The target is a ribosomal protein L7/L12 C-terminal domain-containing protein from Nocardiopsis.

Target sequence: MAGLFGRSPKIPRDVVPLTEDAIAQARELVRQGKQINAVKVIREQSGMGLAEAKAMADALREGRQVPVAPAPGMSLADRVRRLRGEDRIADAVRLVATETGMTEAEAALFIEHLA

Starting nanobody, numbered sequentially along the chain: QVQLVESGGGLVQPGGRLRLSCAASGFTLSGANVQWYRQSPGTERELVAAIFSANGFTDYGDSVKGRFTISRDNAKTTVYLEMNSLKPEDTATYYCSALRGLKMYWGRGTQVTVSS

Predicted complex (target, then binder):
Amino acid sequence: MAGLFGRSPKIPRDVVPLTEDAIAQARELVRQGKQINAVKVIREQSGMGLAEAKAMADALREGRQVPVAPAPGMSLADRVRRLRGEDRIADAVRLVATETGMTEAEAALFIEHLA
Amino acid sequence: QVQLVESGGGLVQPGGRLRLSCAASGFTLSGANVQWYRQSPGTERELVAAIFSANGFTDYGDSVKGRFTISRDNAKTTVYLEMNSLKPEDTATYYCSALRGLKMYWGRGTQVTVSS
Repeated sequence: MAGLFGRSPKIPRDVVPLTEDAIAQARELVRQGKQINAVKVIREQSGMGLAEAKAMADALREGRQVPVAPAPGMSLADRVRRLRGEDRIADAVRLVATETGMTEAEAALFIEHLA
Repeated sequence: QVQLVESGGGLVQPGGRLRLSCAASGFTLSGANVQWYRQSPGTERELVAAIFSANGFTDYGDSVKGRFTISRDNAKTTVYLEMNSLKPEDTATYYCSALRGLKMYWGRGTQVTVSS
């Protein structure tokens, strides 16, 4: 699904990224037609201004990608090490490629040098 | 020929700050996935920070998250590691690496020593 990542979002440059949980809440409210509630959730979870929050809610309603804050917890490297320890090398390669945008061949090389 | 050169290491007191630089000759870093690794005697080399070219994603080891920041300059010729709130356990040789064209390039390392 490379097509959606090929365009820059129309969201202002200084927008603070939301966590995946906050985005999921806002997206569900937008799906229910509760656009104003989605804007409120975005503002409460990020502290961004009304104009920026409205732009983000509009992006969600239109199905556009929005910036996502990294989830708290395990780093990409730690997630790779965990998968490697479980002998799930193919899953680790896919994880790295998905998170970083590199090819799977490049991801395998990155994983090889990750201690 | 591709060369990576680290600089900015040195001796600093606990709680101090340092900024490491990694520069390349023979190619630009703008298209490369760049990492900082560190190793101290008696330990395995560990990933400290990485910056990825396709989307600008950054990743950090747990022991440095919140204290270290990896970044690129606007010309994308230099990658930095800004190290704040340094601790004695951060003492190590720090290596810059670049992944490009299915090859991994390494610098020679720069020493960081955190001691009172």

All effects on binding described here come from computed structures, not from experiments.

What happens when the nanobody takes F57K in CDR2 and L102D in CDR3? The candidate ranks better. Binder F57 rested against target L76, and binder L102 against target A105 and E106, whereas the new lysine only grazes target E99 and the aspartate target L109. These lighter contacts don't explain the gain. Both edits carry forward into the parent, the design that new candidates are made from and compared with.

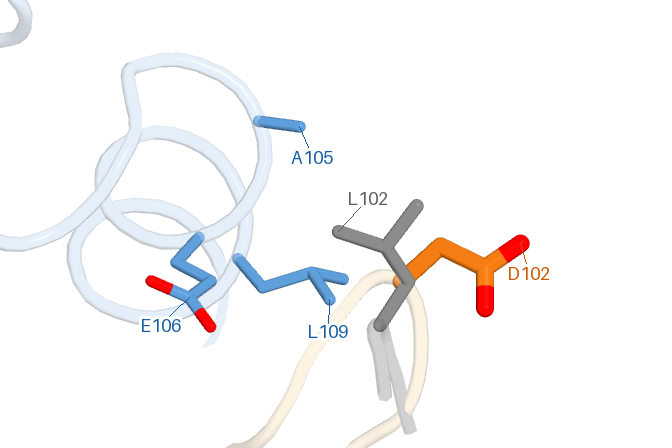
L102D near target A105, E106 and L109, with the old side chain gray, the new one orange and target residues blue. In every panel, a dashed line is a polar contact in that particular model; the discussion ignores those that don't recur across predictions.

How does N33F in CDR1 fare alongside G101R in CDR3? It ranks far worse. In the parent, N33 touches target M102, and the backbone of binder G101 hydrogen-bonds to target E106. The candidate cannot be placed reliably on the target, perhaps because one or both larger side chains lack room.

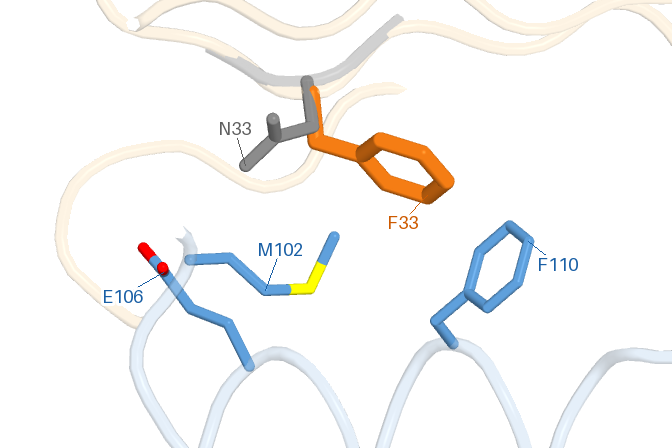
N33F, overlaid on the parent's pose, with target M102, E106 and F110.

What about two CDR2 edits, F52Y and N55R? The calculation strongly disfavors them, and no dependable complex emerges. The parent's F52 nestles among target L76, T100, M102 and F110, while its N55 touches target T100 and hydrogen-bonds to the backbone of target E99. Tyrosine's hydroxyl may be costly to bury in that largely nonpolar patch, though the arginine could also be responsible.

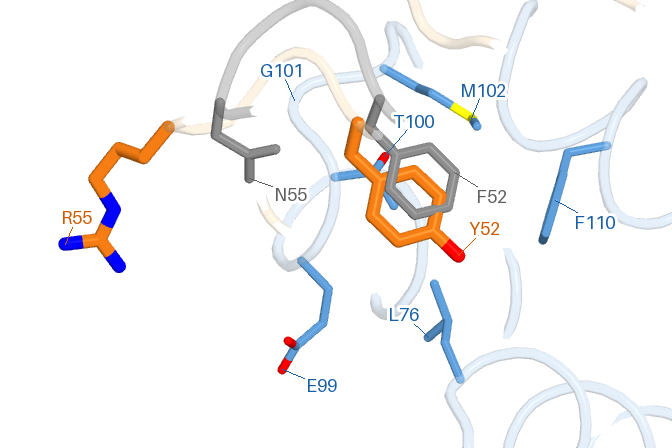
F52Y and N55R among target L76, E99, T100, M102 and F110.

What do N33I and F52Q do together? They are predicted to diminish binding sharply, leaving the nanobody's position uncertain. Both original residues touch target M102. Glutamine is plausibly a poor substitute for an aromatic ring against such a greasy surface, but its effect can't be separated from the isoleucine's.

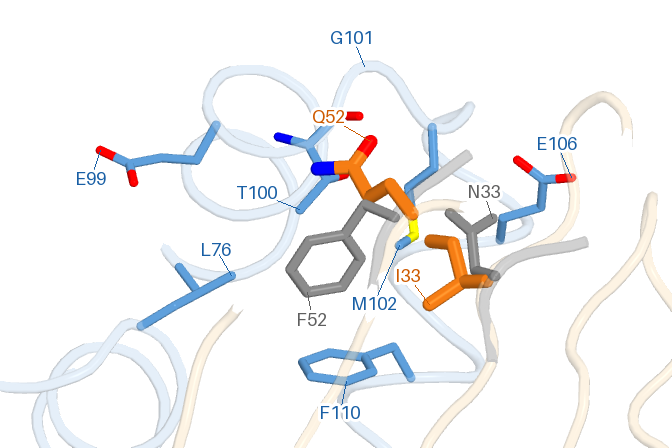
F52Q and N33I, overlaid on the parent's pose, near target L76, T100, M102 and F110.

Where does K57W rank when paired with L99E in CDR3? Far worse than the parent, with no trustworthy placement. Binder K57 had little contact to lose, but binder L99 lies along a target helix at E106, L109 and F110. A glutamate there would bring a negative charge next to both an acid and hydrophobic side chains, a likely penalty.

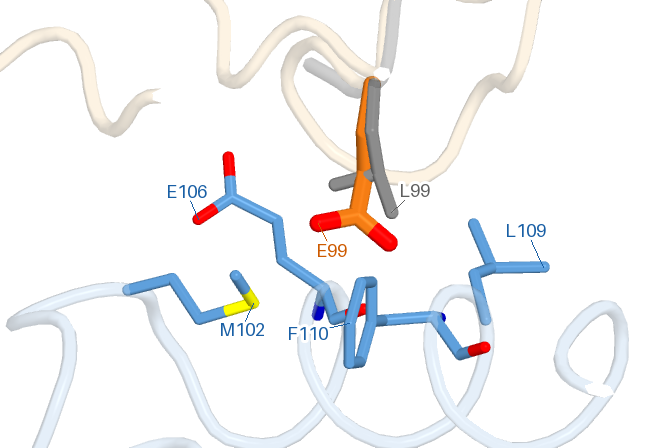
L99E, overlaid on the parent's pose, beside target M102, E106, L109 and F110.

And the opposite charge, L99R, together with N55E? This pair is expected to reduce affinity greatly, and the model settles on no clear arrangement. Arginine could in principle pair with target E106, but the neighboring L109 and F110 probably need a nonpolar partner. N55E also puts an acid where the parent approaches target E99.

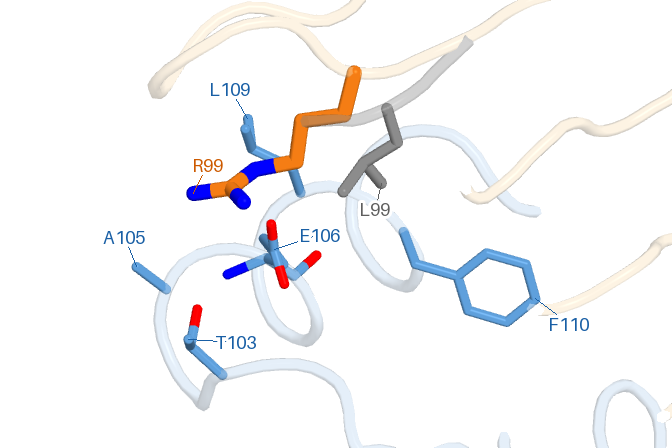
L99R, overlaid on the parent's pose, with target A105, E106, L109 and F110.

What comes of F52S with G101L? The candidate ranks far worse and has no convincing docked position. Serine removes the ring that spans the target's hydrophobic patch, while leucine adds bulk where the binder's backbone meets target E106. Either could account for the result.

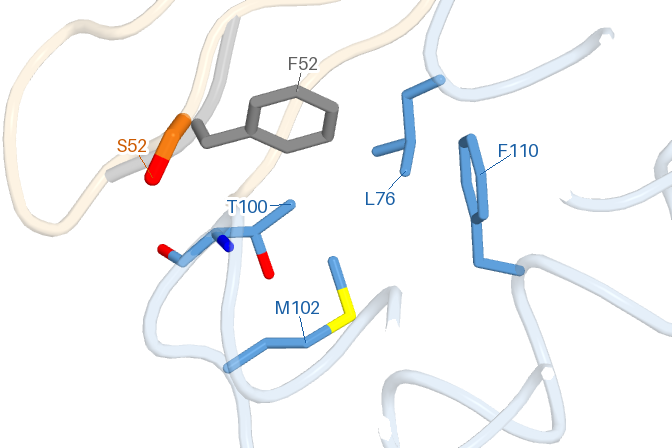
F52S, overlaid on the parent's pose, facing target L76, T100, M102 and F110.

How do Q35A in CDR1 and D102F compare with the parent? They rank about the same, and neither is kept. Alanine gives up the glutamine's contact with target F110. Meanwhile the new phenylalanine rests on target A105, and binder M104 reaches target L109, so losses and gains may cancel.

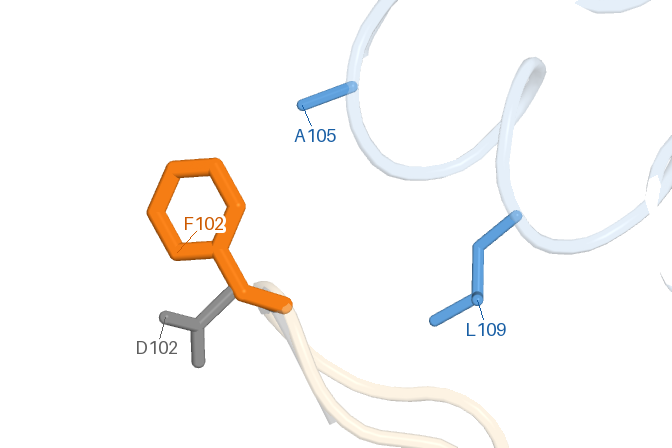
D102F near target A105 and L109, with the parent overlaid on the candidate's pose.

What follows from N55Y plus R100I in CDR3? The calculation disfavors the pair. Tyrosine finds no lasting contact to replace the asparagine's hydrogen bond to target E99, and binder A54 leaves target G101. Binder position 100 only skims target E106, before and after. New contacts from binder L47 to target F110 and binder L99 to target M102 apparently don't compensate.

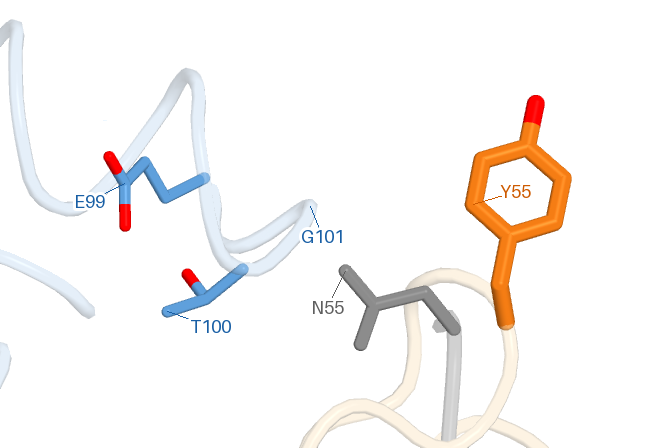
N55Y beside target E99, T100 and G101.

What if the edits are N33D and R100W? Predicted binding diminishes steeply, and the complex is too uncertain to read contacts from. Aspartate would put a charge against target M102, and tryptophan would put a bulky ring where arginine only brushed target E106. The blame can't be divided between them.

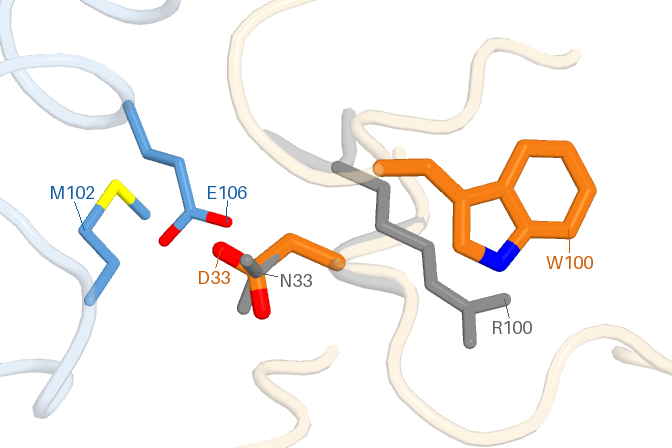
N33D and R100W, overlaid on the parent's pose, with target M102 and E106.

How does CDR2 respond to N55P and D59F? The candidate ranks worse. Binder D59 sits against target S75 and L76 and hydrogen-bonds to the backbone of L76 and A77 at the start of a helix, a classic place for an aspartate. Phenylalanine cannot make those bonds and simply leans on A77.

The proline has no steady partner, and binder A54 loses target G101. Binder N33, L47 and S53 gain contacts with target E106, F110 and T100, respectively, but seemingly too little to offset the losses.

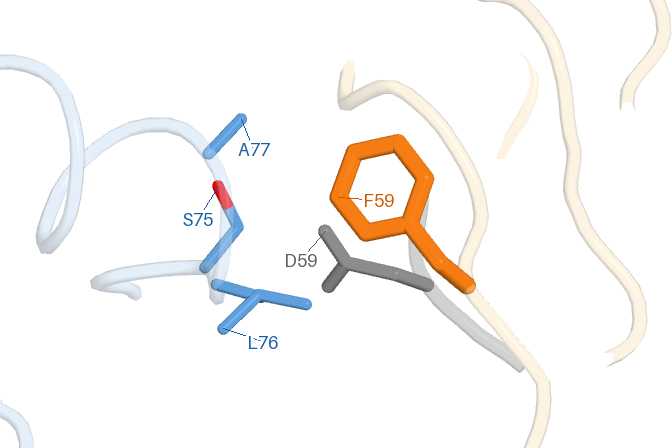
D59F next to target S75, L76 and A77.

What is the effect of N55A with M104D in CDR3? A large reduction in affinity is expected, and no reliable binding mode appears. Alanine cannot reproduce the asparagine's side-chain hydrogen bonding. Aspartate, short and charged, may also be a poor replacement for the methionine that lay against target H113.

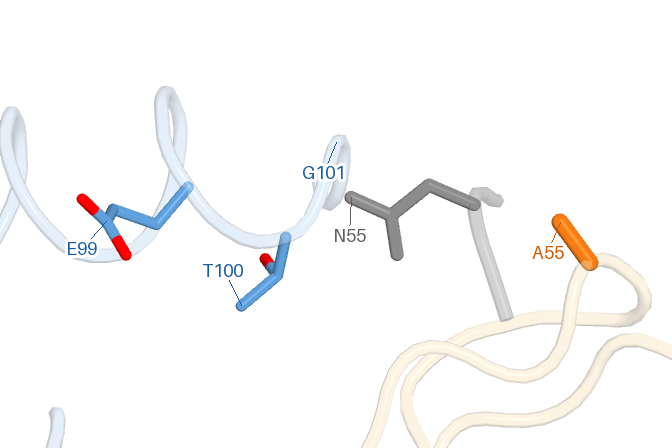
N55A, overlaid on the parent's pose, near target E99, T100 and G101.

What happens when N55P is paired with L99I? The pair is predicted to boost binding, and this candidate becomes the parent. Isoleucine keeps the leucine's contacts with target E106, L109 and F110. Proline gives up the bond to target E99 and binder A54 leaves target G101, but binder S53 and A54 now both hydrogen-bond to the backbone of target T100. Binder L47 also reaches target F110.

Proline may hold CDR2 in a shape that suits the target's loop. Since N55P also appears in a candidate that ranks worse, its companion edit evidently matters.

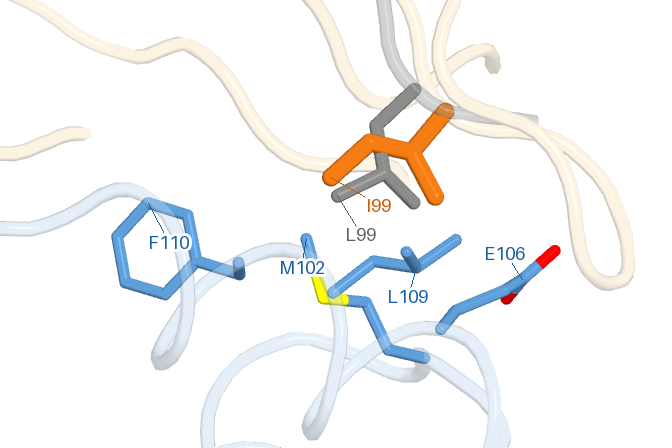
L99I with target M102, E106, L109 and F110.

How about two histidines, N33H and R100H? The calculation favors them, and both join the parent. Binder H33 keeps the contact with target M102 and extends to target G101, while binder H100 just skims target E106, as arginine did. Nearby, binder D102 gains a hydrogen bond to target T103, contact with A105 and a backbone hydrogen bond to E106.

A compact polar ring may suit position 33 in a way that phenylalanine, isoleucine and aspartate do not, although none is tested alone.

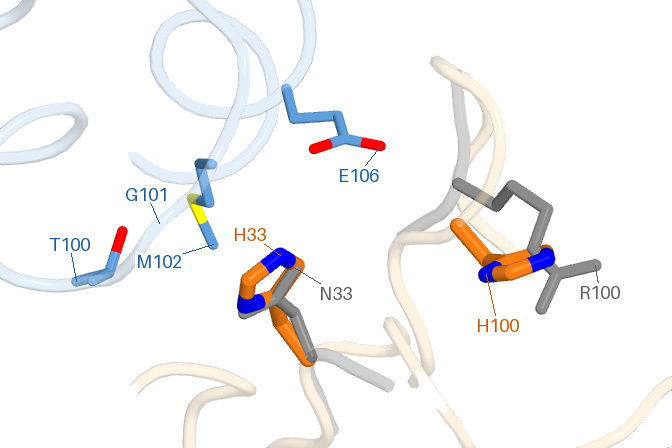
N33H and R100H near target T100, G101, M102 and E106.

What do S53Y in CDR2 and M104K make of this parent? A candidate that ranks far worse. Tyrosine loses the serine's hydrogen bond to target T100 and hardly meets that residue. Lysine keeps the methionine's contact with target H113 but not with the hydrophobic L109. The changes also spread, as binder H33 parts from target G101 and binder D102 loses its backbone bond to target E106.

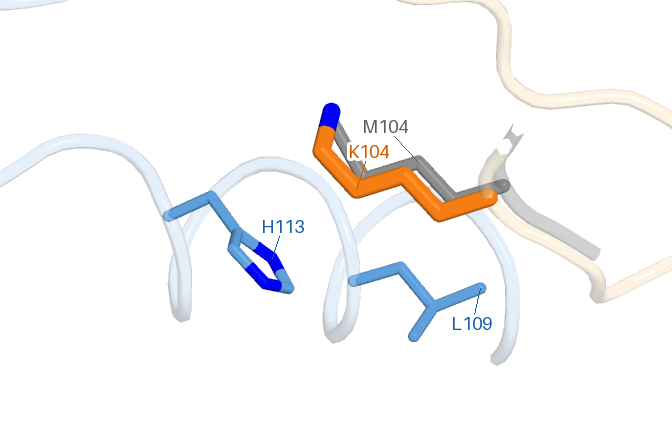
M104K beside target L109 and H113.

How do A54I and D59Q fare? They are expected to reduce affinity substantially. Isoleucine touches target T100 and G101, but the alanine's backbone-to-backbone bond with T100 is gone. Glutamine hydrogen-bonds to target S75 and the L76 backbone, yet lacks the aspartate's charge and its bond to the A77 backbone. Particular backbone bonds seem to matter more here than added surface contact.

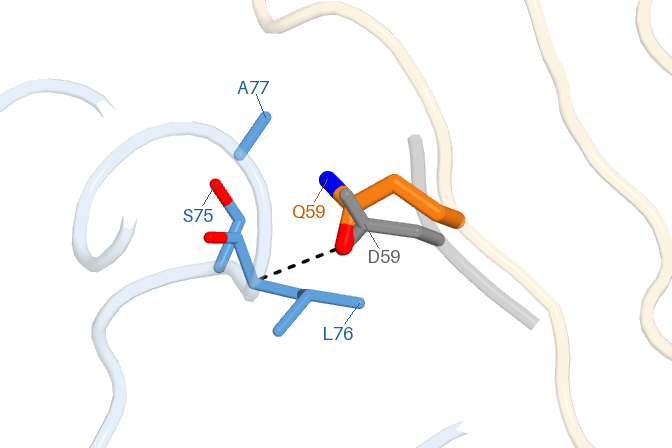
D59Q with target S75, L76 and A77.

What about the neighboring edits S53Y and A54P? They are heavily disfavored by the calculation. Both positions lose their hydrogen bonds to target T100 and only graze the target's loop. Proline has no backbone NH to donate, which may contribute. Binder H33 gains a bond to target E106 but leaves target G101, and binder D102 loses its backbone bond to E106.

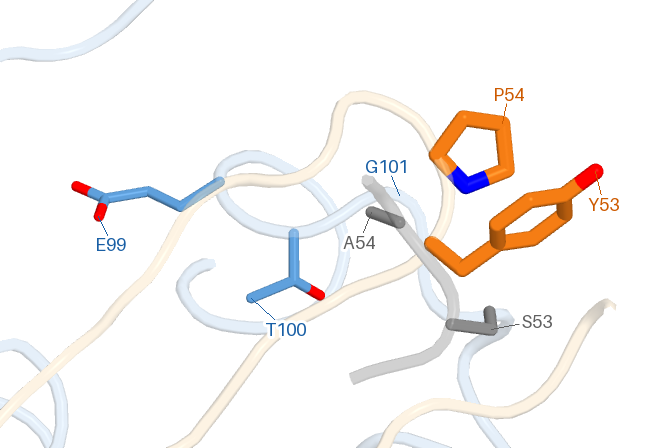
A54P and S53Y facing target E99, T100 and G101.

And if A54P comes with I99L, restoring the original leucine? That ranks far worse too. Proline again lacks the bond to target T100, while leucine keeps target L109 but trades E106 and F110 for M102. Binder H33 loses target G101, and binder D102 its backbone bond to target E106. Leucine served in earlier parents, so proline is the likelier cause, though it isn't isolated.

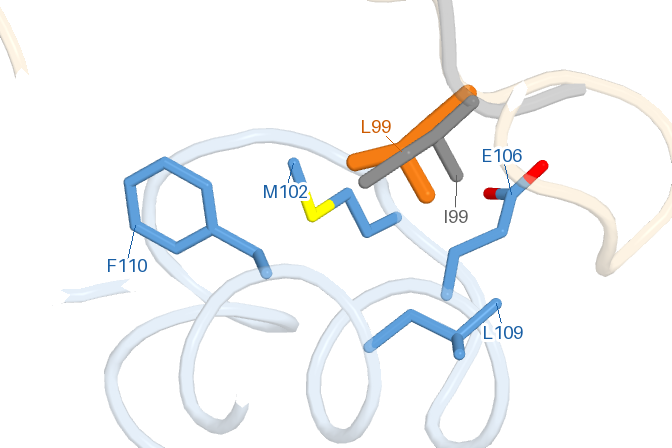
I99L among target M102, E106, L109 and F110.

The best design overall carries N33H, N55P, F57K, L99I, R100H and L102D. It ranks far better than the starting nanobody, and its interface is predicted with moderate confidence.

Final sequence: QVQLVESGGGLVQPGGRLRLSCAASGFTLSGAHVQWYRQSPGTERELVAAIFSAPGKTDYGDSVKGRFTISRDNAKTTVYLEMNSLKPEDTATYYCSAIHGDKMYWGRGTQVTVSS

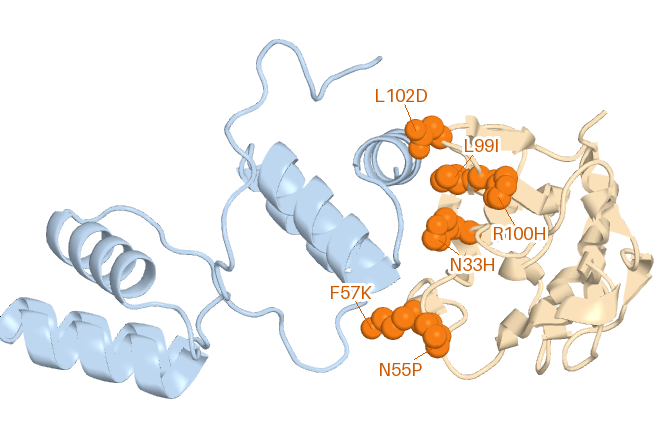
The final complex, with the target pale blue, the binder pale orange and side chains that differ from the start as orange spheres.

Because the edits come in pairs, the lessons about single positions are inferences. The predictions favor a hydrophobic center, with binder F52 against target L76, T100, M102 and F110, and an aliphatic residue such as binder I99 along target E106, L109 and F110. Around it, binder Q35 and L47 help cover target F110, while binder Y37, M104 and W106 meet target H113.

They also favor compact residues that hydrogen-bond to the target's backbone: binder S53 and A54 at target T100, perhaps helped by proline at 55, and binder D59 at target L76 and A77. Binder H33 suits the loop at target G101 and M102, and binder G101 and D102 hold target E106 through backbone bonds, despite the aspartate's like charge.

The calculations disfavor candidates that replace binder F52 or D59, put a charge at binder 99 or 104, or enlarge binder 53, 54 or 101. A design for this target should keep the nonpolar patch covered and leave those backbone hydrogen bonds room to form.